User: What surface does this nanobody cover on its target, a RelE/ParE family toxin from Gemmata?

Target: MSAVVSPAAQADTMAIALWYDQQPGRYGTAFNEAVRSAIRAISDAPRQFPPAEDAPTGREFREYFIERFQRRVIYQVRGEDVLVVAVIHSSRRPGAWHRNLPADPPSETT

Starting nanobody: DVQLQESGGGLVQAGGSLRLSCAASGSVSSLAYMGWWRQAPGKEREFVARIRKDGSTFLADSVKGRFTISIDSAENTLALQMNRLKPEDTAVYYCFAQLPRVYWGQGTQVTVSS

Here is the predicted structure of the unmutated complex.
């Protein structure tokens, strides 16, 4: 099972990594490696991580927490598929990631 | 390498309380959070609670207001205080820890009789 990263989550990751490269320490590469590691762990066993605390009802959202960078990697489980939908700082308001969610796919019986 | 050992399970009557503990051994420097899952007979393992290094907690709706998760810094152990226990809380409770991957304890049985 492999995870797909939404355009919004890709943009999140790129913006954060660029910001870190402009800060003391220049941790952009380390941040990108942490996100890759998170995606691999999510892909290996998508249902072993907790529900996203602020998830909307009706869709299965979970989160992987990157402690070093204080980022929540939020992903949706869709049967056998995984979609990473956001990478956000843990201090963001609950639900800050909702308005950039991709639409649910149509049902399998369209 | 991280090993997790639960303790404190047992048999208790409805309305009673139990306190579970989980000792972690090994390297904890990259640990993101610790927490508890439970598995009732014939059911999938379900999330109960987790706590991050900064002390922030999240509990499942089914246990909010009745369970409290904490870390005992004097003993470096994770605790789950379970109050007002109900028969539906009967399950094997697993401690877990997240680094890049999740580590699981062997589980401790909690049985709540009516």
């Amino acid at each position: 099972m492999s995870a797909v990263v939404s355009p919004a989550a890709q943009a999140d990751t790129m913006a954060i990594a660029l910001w870190y490269d402009q800060q003391p320490g220049r941790y952009g590469t380390a941040f990108n490696e942490a996100v890759r590691s998170a995606i691999r762990a999510i892909s290996d066993a998508p249902r072993q991580f907790p529900p996203a605390e602020d998830a909307p009802t009706g869709r299965e959202f979970r989160e992987y927490f990157i402690e070093r960078f204080q980022r929540r990697v939020i992903y949706q489980v869709r049967g056998e598929d995984v979609l990473v939908v956001a990478v956000i700082h843990s201090s963001r308001r609950p639900g800050a990631w909702h308005r950039n969610l991709p639409a649910d796919p149509p049902s399998e019986t369209t | 390498d991280v090993q997790l050992q639960e303790s404190g399970g047992g048999l208790v009557q409805a309305g009673g309380s139990l306190r579970l503990s989980c000792a972690a051994s090994g390297s904890v420097s990259s640990l993101a959070y610790m927490g508890w899952w439970r598995q009732a007979p014939g059911k999938e393992r379900e999330f109960v609670a987790r706590i991050r290094k900064d002390g922030s907690t999240f509990l499942a709706d089914s246990v909010k207001g009745r369970f409290t998760i904490s870390i005992d810094s004097a003993e470096n152990t994770l605790a789950l205080q379970m109050n007002r226990l109900k028969p539906e809380d009967t399950a094997v409770y697993y401690c877990f820890a997240q680094l890049p991957r999740v580590y699981w304890g062997q589980g401790t049985q909690v049985t709540v009789s009516s």

Advisor: It covers a proline-rich loop and a neighbouring strand, where aromatic rings lie among glutamates. All structures and outcomes here are computed, and none comes from a binding experiment. Numbering is sequential along each chain, not by an antibody scheme. Each trial is compared with the reference, the best design so far.

User: The first trial pairs the binder substitutions Arg50→Tyr and Pro100→Val. Arg50 forms a salt bridge with target Glu53, and Pro100 a backbone hydrogen bond with target Tyr64. What happens?

Advisor: The pair comes out far behind in the prediction, with no reliable pose. Losing the salt bridge may hurt, but the two effects cannot be separated.

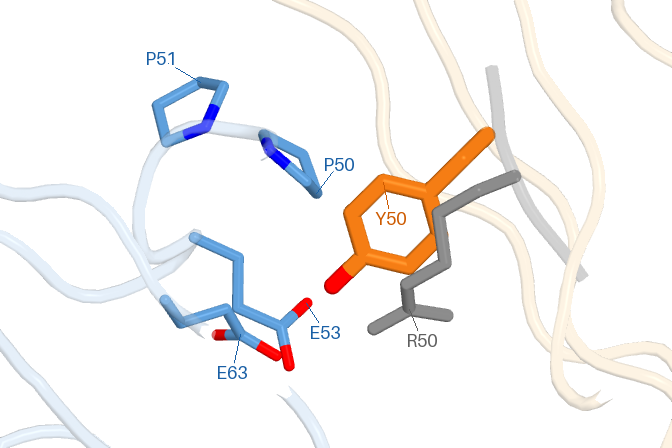
Arg50→Tyr near target Pro50, Pro51, Glu53 and Glu63, with the old side chain gray, the new one orange and target residues blue. The close-ups each come from a single predicted structure, whose polar contacts are dashed; the text goes by what most predictions agree on, which may be fewer bonds.

User: What about Ala32→Pro in CDR1, where alanine rests against target Glu67?

Advisor: It falls behind, and its placement is uncertain. Proline may restrict the loop's backbone unfavorably.

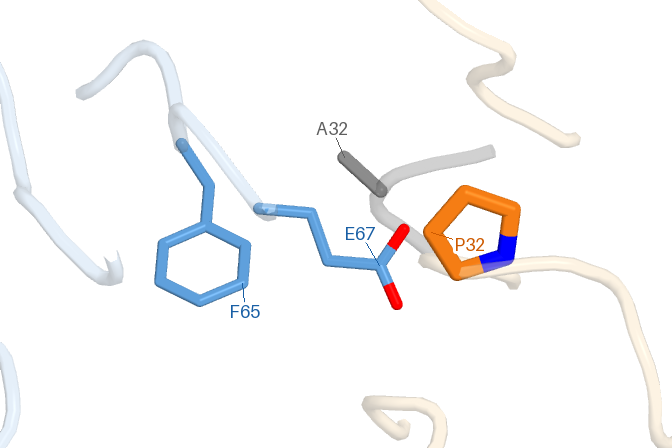
Ala32→Pro beside target Phe65 and Glu67.

User: Gln98 in CDR3 contacts target Phe49 and Tyr64 and hydrogen-bonds to the backbone of target Phe65. How does Gln98→Phe fare?

Advisor: Far behind, without a dependable pose. A phenyl ring cannot replace the amide's hydrogen bond, which probably matters.

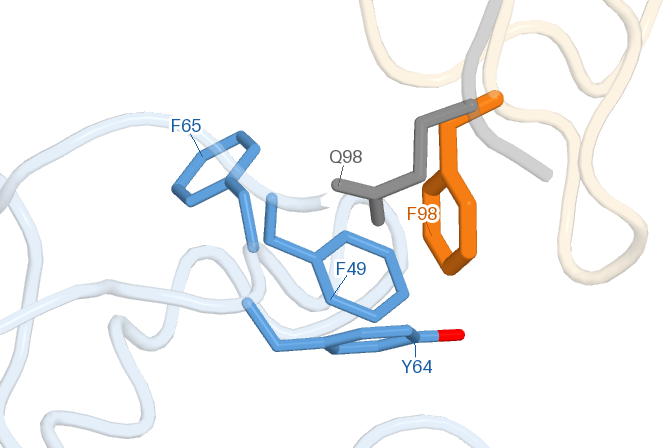
Gln98→Phe laid onto the earlier pose, with target Phe49, Tyr64 and Phe65.

User: And Val102→Phe? This CDR3 valine sits against target Gln48 and Phe49.

Advisor: The prediction puts it far behind and settles on no clear arrangement. The ring may be too bulky here.

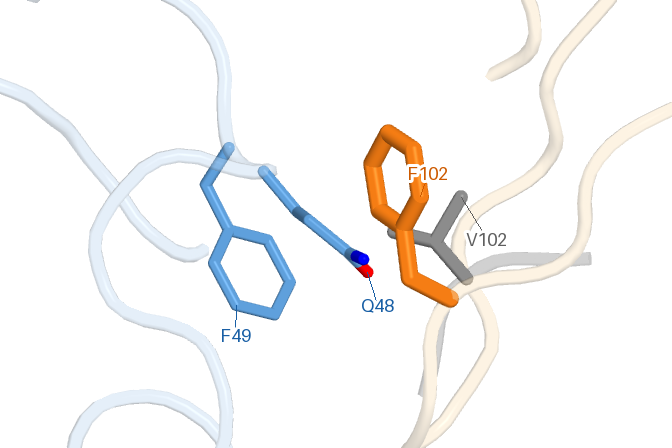
Val102→Phe beside target Gln48 and Phe49.

User: What does Pro100→His do at the position whose backbone bonds to target Tyr64?

Advisor: It comes out ahead and becomes the reference. His100 only grazes target Ser37, Ala41, Phe49 and Tyr64. Binder Tyr33 gains a hydrogen bond to target Glu63, and binder Val102 a backbone bond to target Gln48, although binder Arg52 loses its salt bridge to Glu63. The benefit may be indirect, through resettling of CDR3.

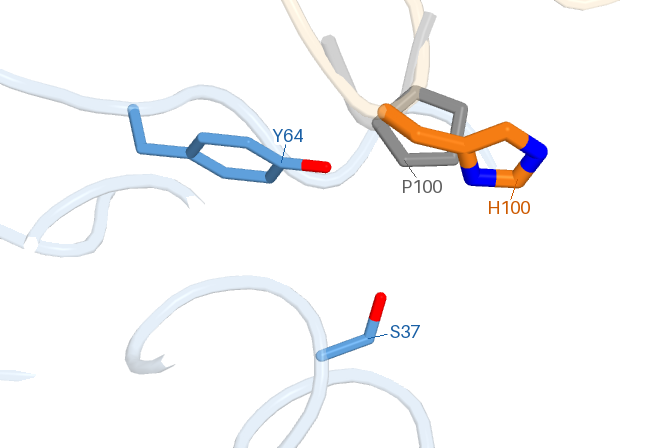
Pro100→His with target Ser37 and Tyr64.

User: Suppose that lightly touching histidine changes again, with His100→Phe?

Advisor: That lands far behind. Phe100 leans on target Ser37 and makes a backbone bond to target Tyr64, while binder Arg52 regains target Glu63 but nears the like-charged target Arg72. These contacts do not clearly explain the drop.

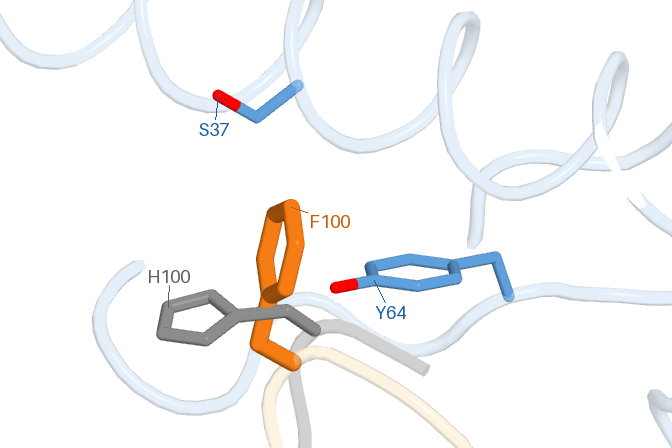
His100→Phe with target Ser37 and Tyr64.

User: Binder Tyr33 touches target Pro50, Glu63 and Phe65, hydrogen-bonding to Glu63. What of Tyr33→Phe?

Advisor: It comes out far behind. The ring keeps all three neighbours but loses the bond, perhaps leaving a rigid, nonpolar edge against the carboxylate.

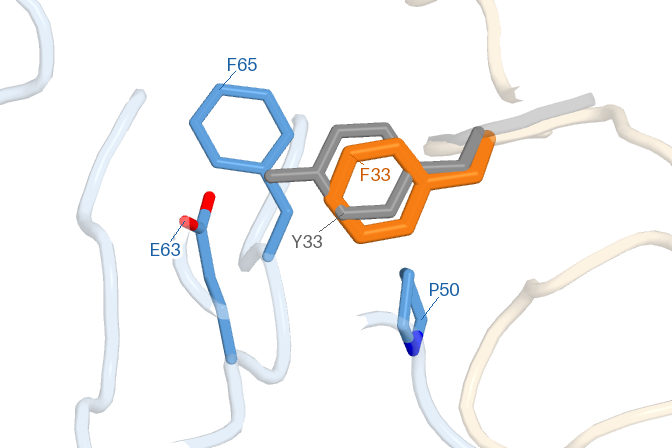
Tyr33→Phe among target Pro50, Glu63 and Phe65.

User: How about Phe96→Ser, at the base of CDR3, where the ring meets target Pro50?

Advisor: This moves ahead and is carried forward. Ser96 makes no lasting contact, but binder Trp37 now reaches target Gln48, Phe49 and Pro50, while binder Tyr33 lets go of target Glu63. Removing the ring plausibly lets the framework approach the loop.

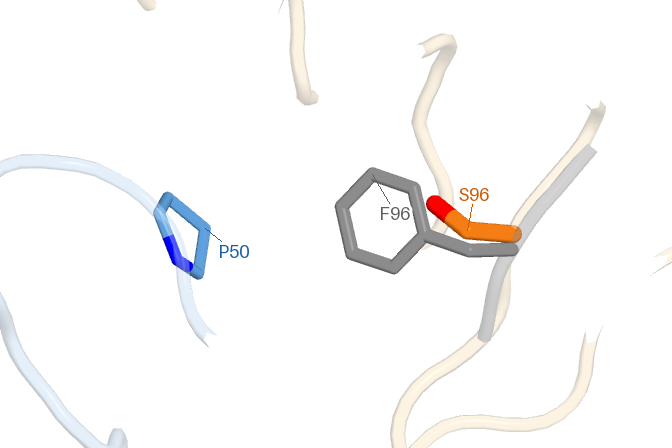
Phe96→Ser near target Pro50.

User: Take Lys53→Gln with Phe58→Asn, both in CDR2. The lysine has a salt bridge to target Glu67, and the ring lies on target Pro51 and Glu53.

Advisor: Together they finish far behind, with no trustworthy pose. Either the lost charge or the lost packing could be responsible.

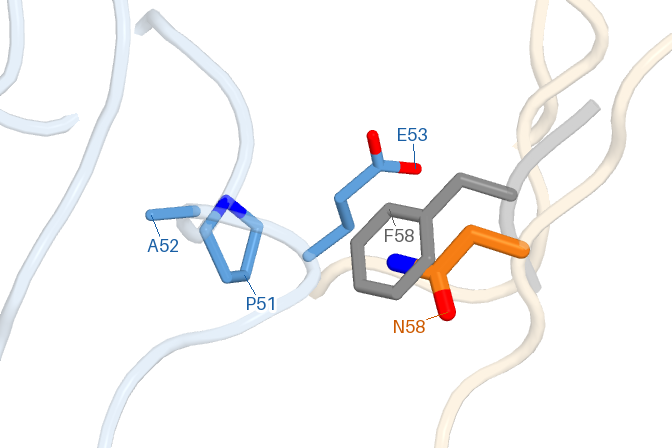
Phe58→Asn near target Pro51, Ala52 and Glu53.

User: And Phe58→Lys with Val102→Asn? Phe58 has those same contacts, while Val102 touches target Gln48 and Phe49 and bonds to Gln48 through its backbone.

Advisor: The combination comes out behind. Lys58 forms a salt bridge with target Glu53 but leaves Pro51, and Asn102 adds a hydrogen bond to the Gln48 backbone. Binder Trp37 loses target Gln48 and Phe49. The new bonds may not repay the altered packing, though neither substitution is isolated.

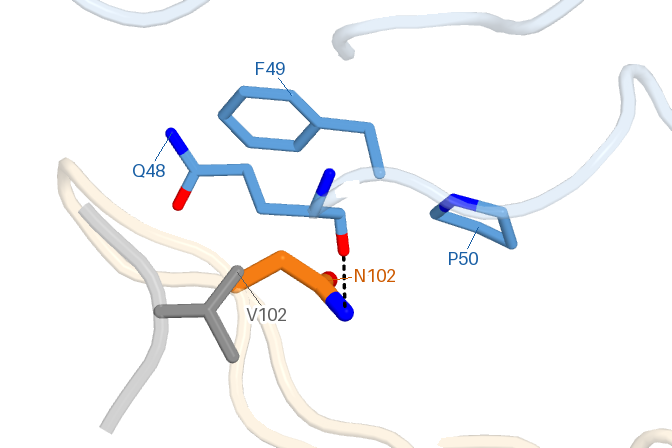
Val102→Asn with target Gln48, Phe49 and Pro50.

User: What if Val102→Gly removes the side chain touching target Gln48 and Phe49?

Advisor: Glycine comes out ahead, giving a new reference. The backbone bond to Gln48 survives and the pose shifts. Binder Trp37 trades Gln48 and Phe49 for target Pro51, hydrogen-bonding to its backbone, and binder Tyr33 gains target Phe65. The freed space probably allows this seating.

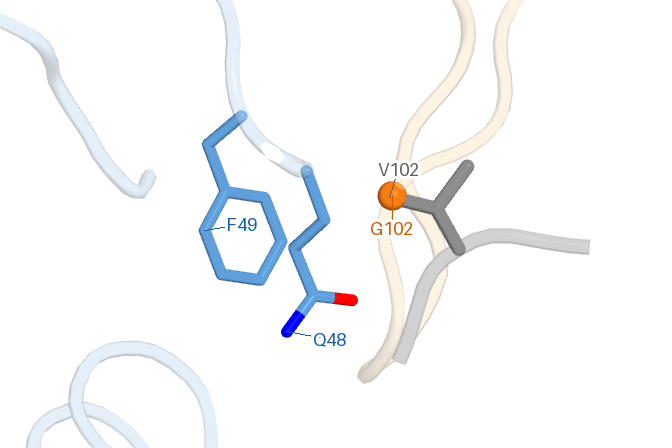
Val102→Gly beside target Gln48 and Phe49.

User: Arg52 in CDR2 rests on target Phe65, close to the positive target Arg72. How does Arg52→Leu do?

Advisor: It drops far behind. Leucine keeps Phe65 and removes the like-charge pairing, but binder Lys53 loses target Glu67. Arginine's reach or charge may suit this largely acidic area despite Arg72.

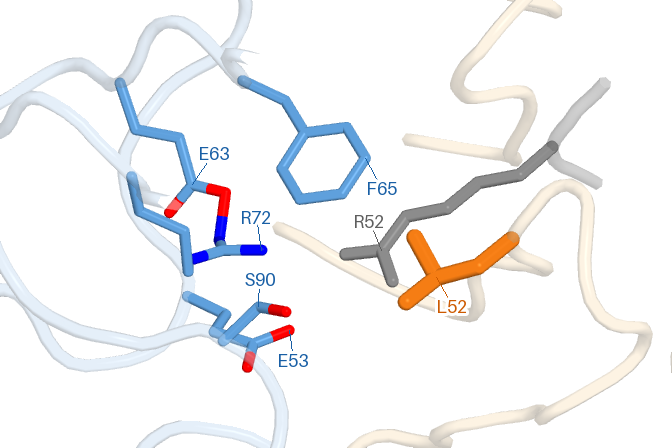
Arg52→Leu among target Glu53, Glu63, Phe65, Arg72 and Ser90.

User: Consider Phe58→Ile with Ser96→Thr. Binder Phe58 now contacts target Glu53 and Pro94, and Ser96 just brushes target Pro50.

Advisor: They come out far behind. Ile58 keeps only Glu53, Thr96 has no persistent contact, and binder Trp37 loses its bond to target Pro51. Either branched side chain might disturb the seating.

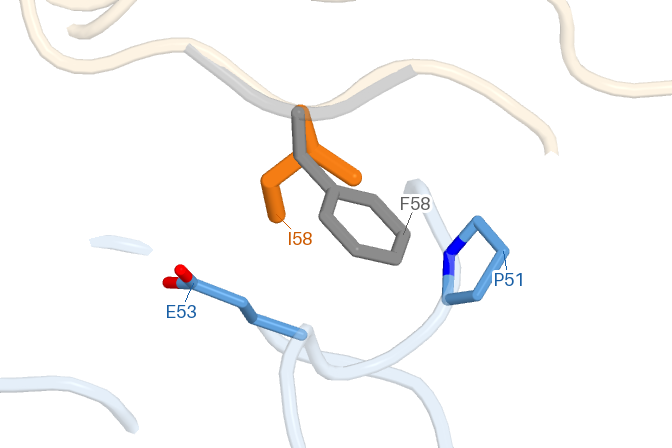
Phe58→Ile with target Pro51 and Glu53, the old binder laid onto the new pose.

User: And Phe58→Lys alone, replacing the ring on target Glu53 and Pro94?

Advisor: It comes out about level, so the reference stays. Lys58 touches Glu53 without a salt bridge and loses Pro94, suggesting that the ring is dispensable.

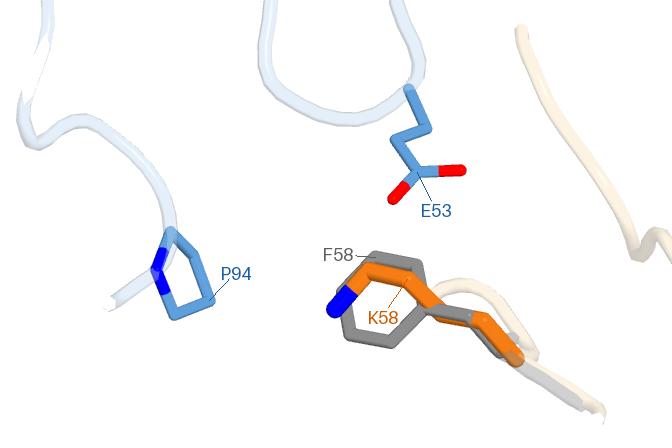
Phe58→Lys with target Glu53 and Pro94.

User: Binder Gly102 offers only its backbone bond to target Gln48. What follows from Gly102→Trp?

Advisor: The variant ends up far behind, and no convincing pose emerges. The indole probably has no room against the loop.

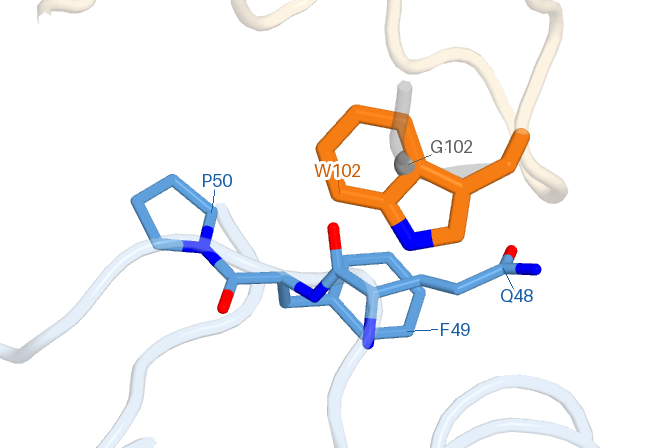
Gly102→Trp near target Gln48, Phe49 and Pro50.

User: What about Tyr33→Met with Phe58→Arg? The tyrosine contacts target Pro50 and Phe65, the phenylalanine target Glu53 and Pro94.

Advisor: This pair comes out ahead in the prediction and becomes the reference. Met33 keeps only Pro50, while Arg58 retains both neighbours and adds a salt bridge to Glu53. Combining reach with charge is a plausible advantage, but flexible methionine may contribute too.

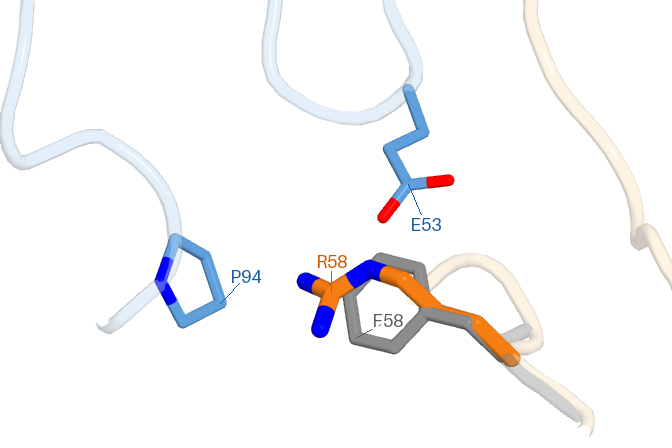
Phe58→Arg with target Glu53 and Pro94.

User: How does Ala32→Ile go, where the binder's alanine still meets target Glu67?

Advisor: It is roughly even and is not kept. Ile32 adds target Phe65 and binder His100 bonds to target Tyr64, but binder Met33 loses target Pro50. The changes may cancel.

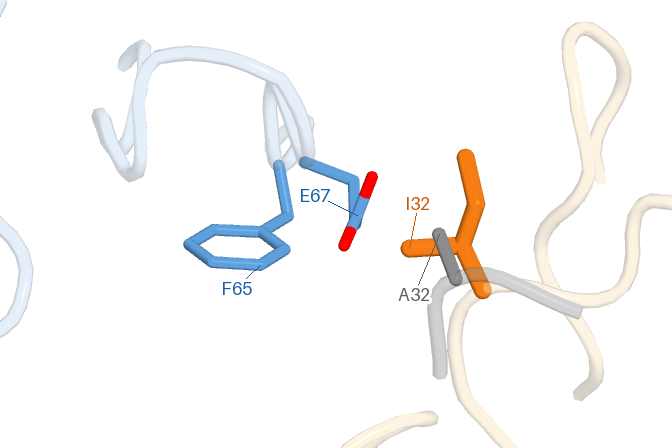
Ala32→Ile beside target Phe65 and Glu67.

User: And Gly102→Leu, at the backbone link to target Gln48?

Advisor: Leucine falls far behind. It lies against target Gln48 and Phe49 without that bond, the pose shifts, and binder Trp37 loses target Pro51. The side chain seems to undo the seating that glycine allows.

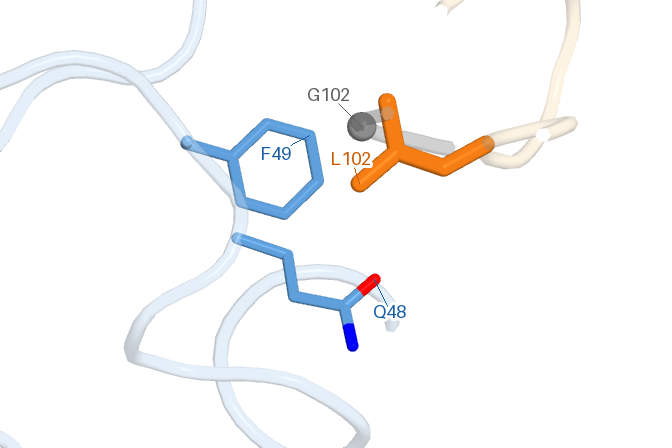
Gly102→Leu beside target Gln48 and Phe49.

User: What about Lys53→Arg with Gly102→Pro? The lysine touches target Glu67, and the glycine bonds to target Gln48.

Advisor: The prediction places them far behind. Arg53 makes a salt bridge with Glu67, but Pro102, which has no backbone NH, contacts target Gln48 and Phe49 without the bond. Binder Trp104 also loses its hold on target Arg47 and Pro51. Proline is the likelier cause, though it is not tested alone.

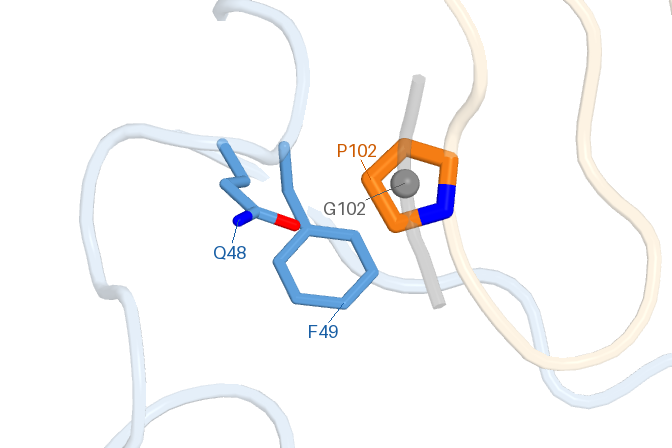
Gly102→Pro beside target Gln48 and Phe49.

User: Which design is best overall?

Advisor: The one carrying Tyr33→Met, Phe58→Arg, Phe96→Ser, Pro100→His and Val102→Gly. It comes out far ahead of the start in the prediction, with a confidently modelled interface.

Final nanobody: DVQLQESGGGLVQAGGSLRLSCAASGSVSSLAMMGWWRQAPGKEREFVARIRKDGSTRLADSVKGRFTISIDSAENTLALQMNRLKPEDTAVYYCSAQLHRGYWGQGTQVTVSS

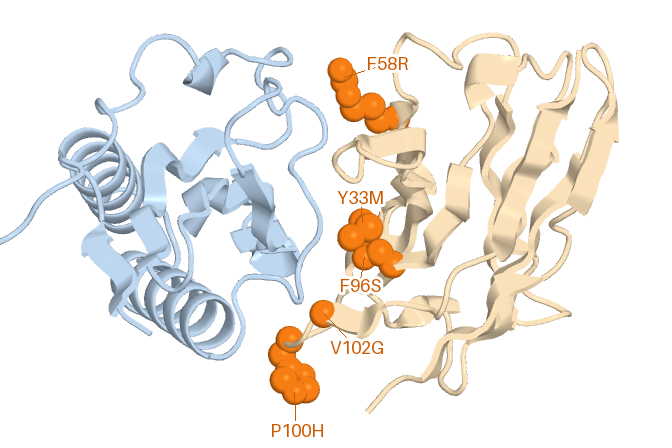
The whole final complex, with the target pale blue, the binder pale orange and side chains that differ from the start as orange spheres.

User: So what does this target want from a binder?

Advisor: Along the target loop from Arg47 to Pro51, the predictions favor framework Trp37 and Trp104 for packing and backbone hydrogen bonds, apparently given room by the binder's small Ser96 and Gly102. At target Glu53 they favor long, positive side chains, with binder Arg50 and Arg58 forming salt bridges and Phe47 packing alongside.

Across target Tyr64, Phe65 and Glu67, they favor keeping binder Gln98 for its hydrogen bond, with Arg52 and Lys53 as long, basic partners. Binder position 100 does best with histidine, 32 accepts alanine or isoleucine, and methionine at 33 is supported only together with Arg58.

They disfavor bulk at binder position 102, proline at 32, leucine at 52, and phenylalanine at 33, 96, 98 or 100.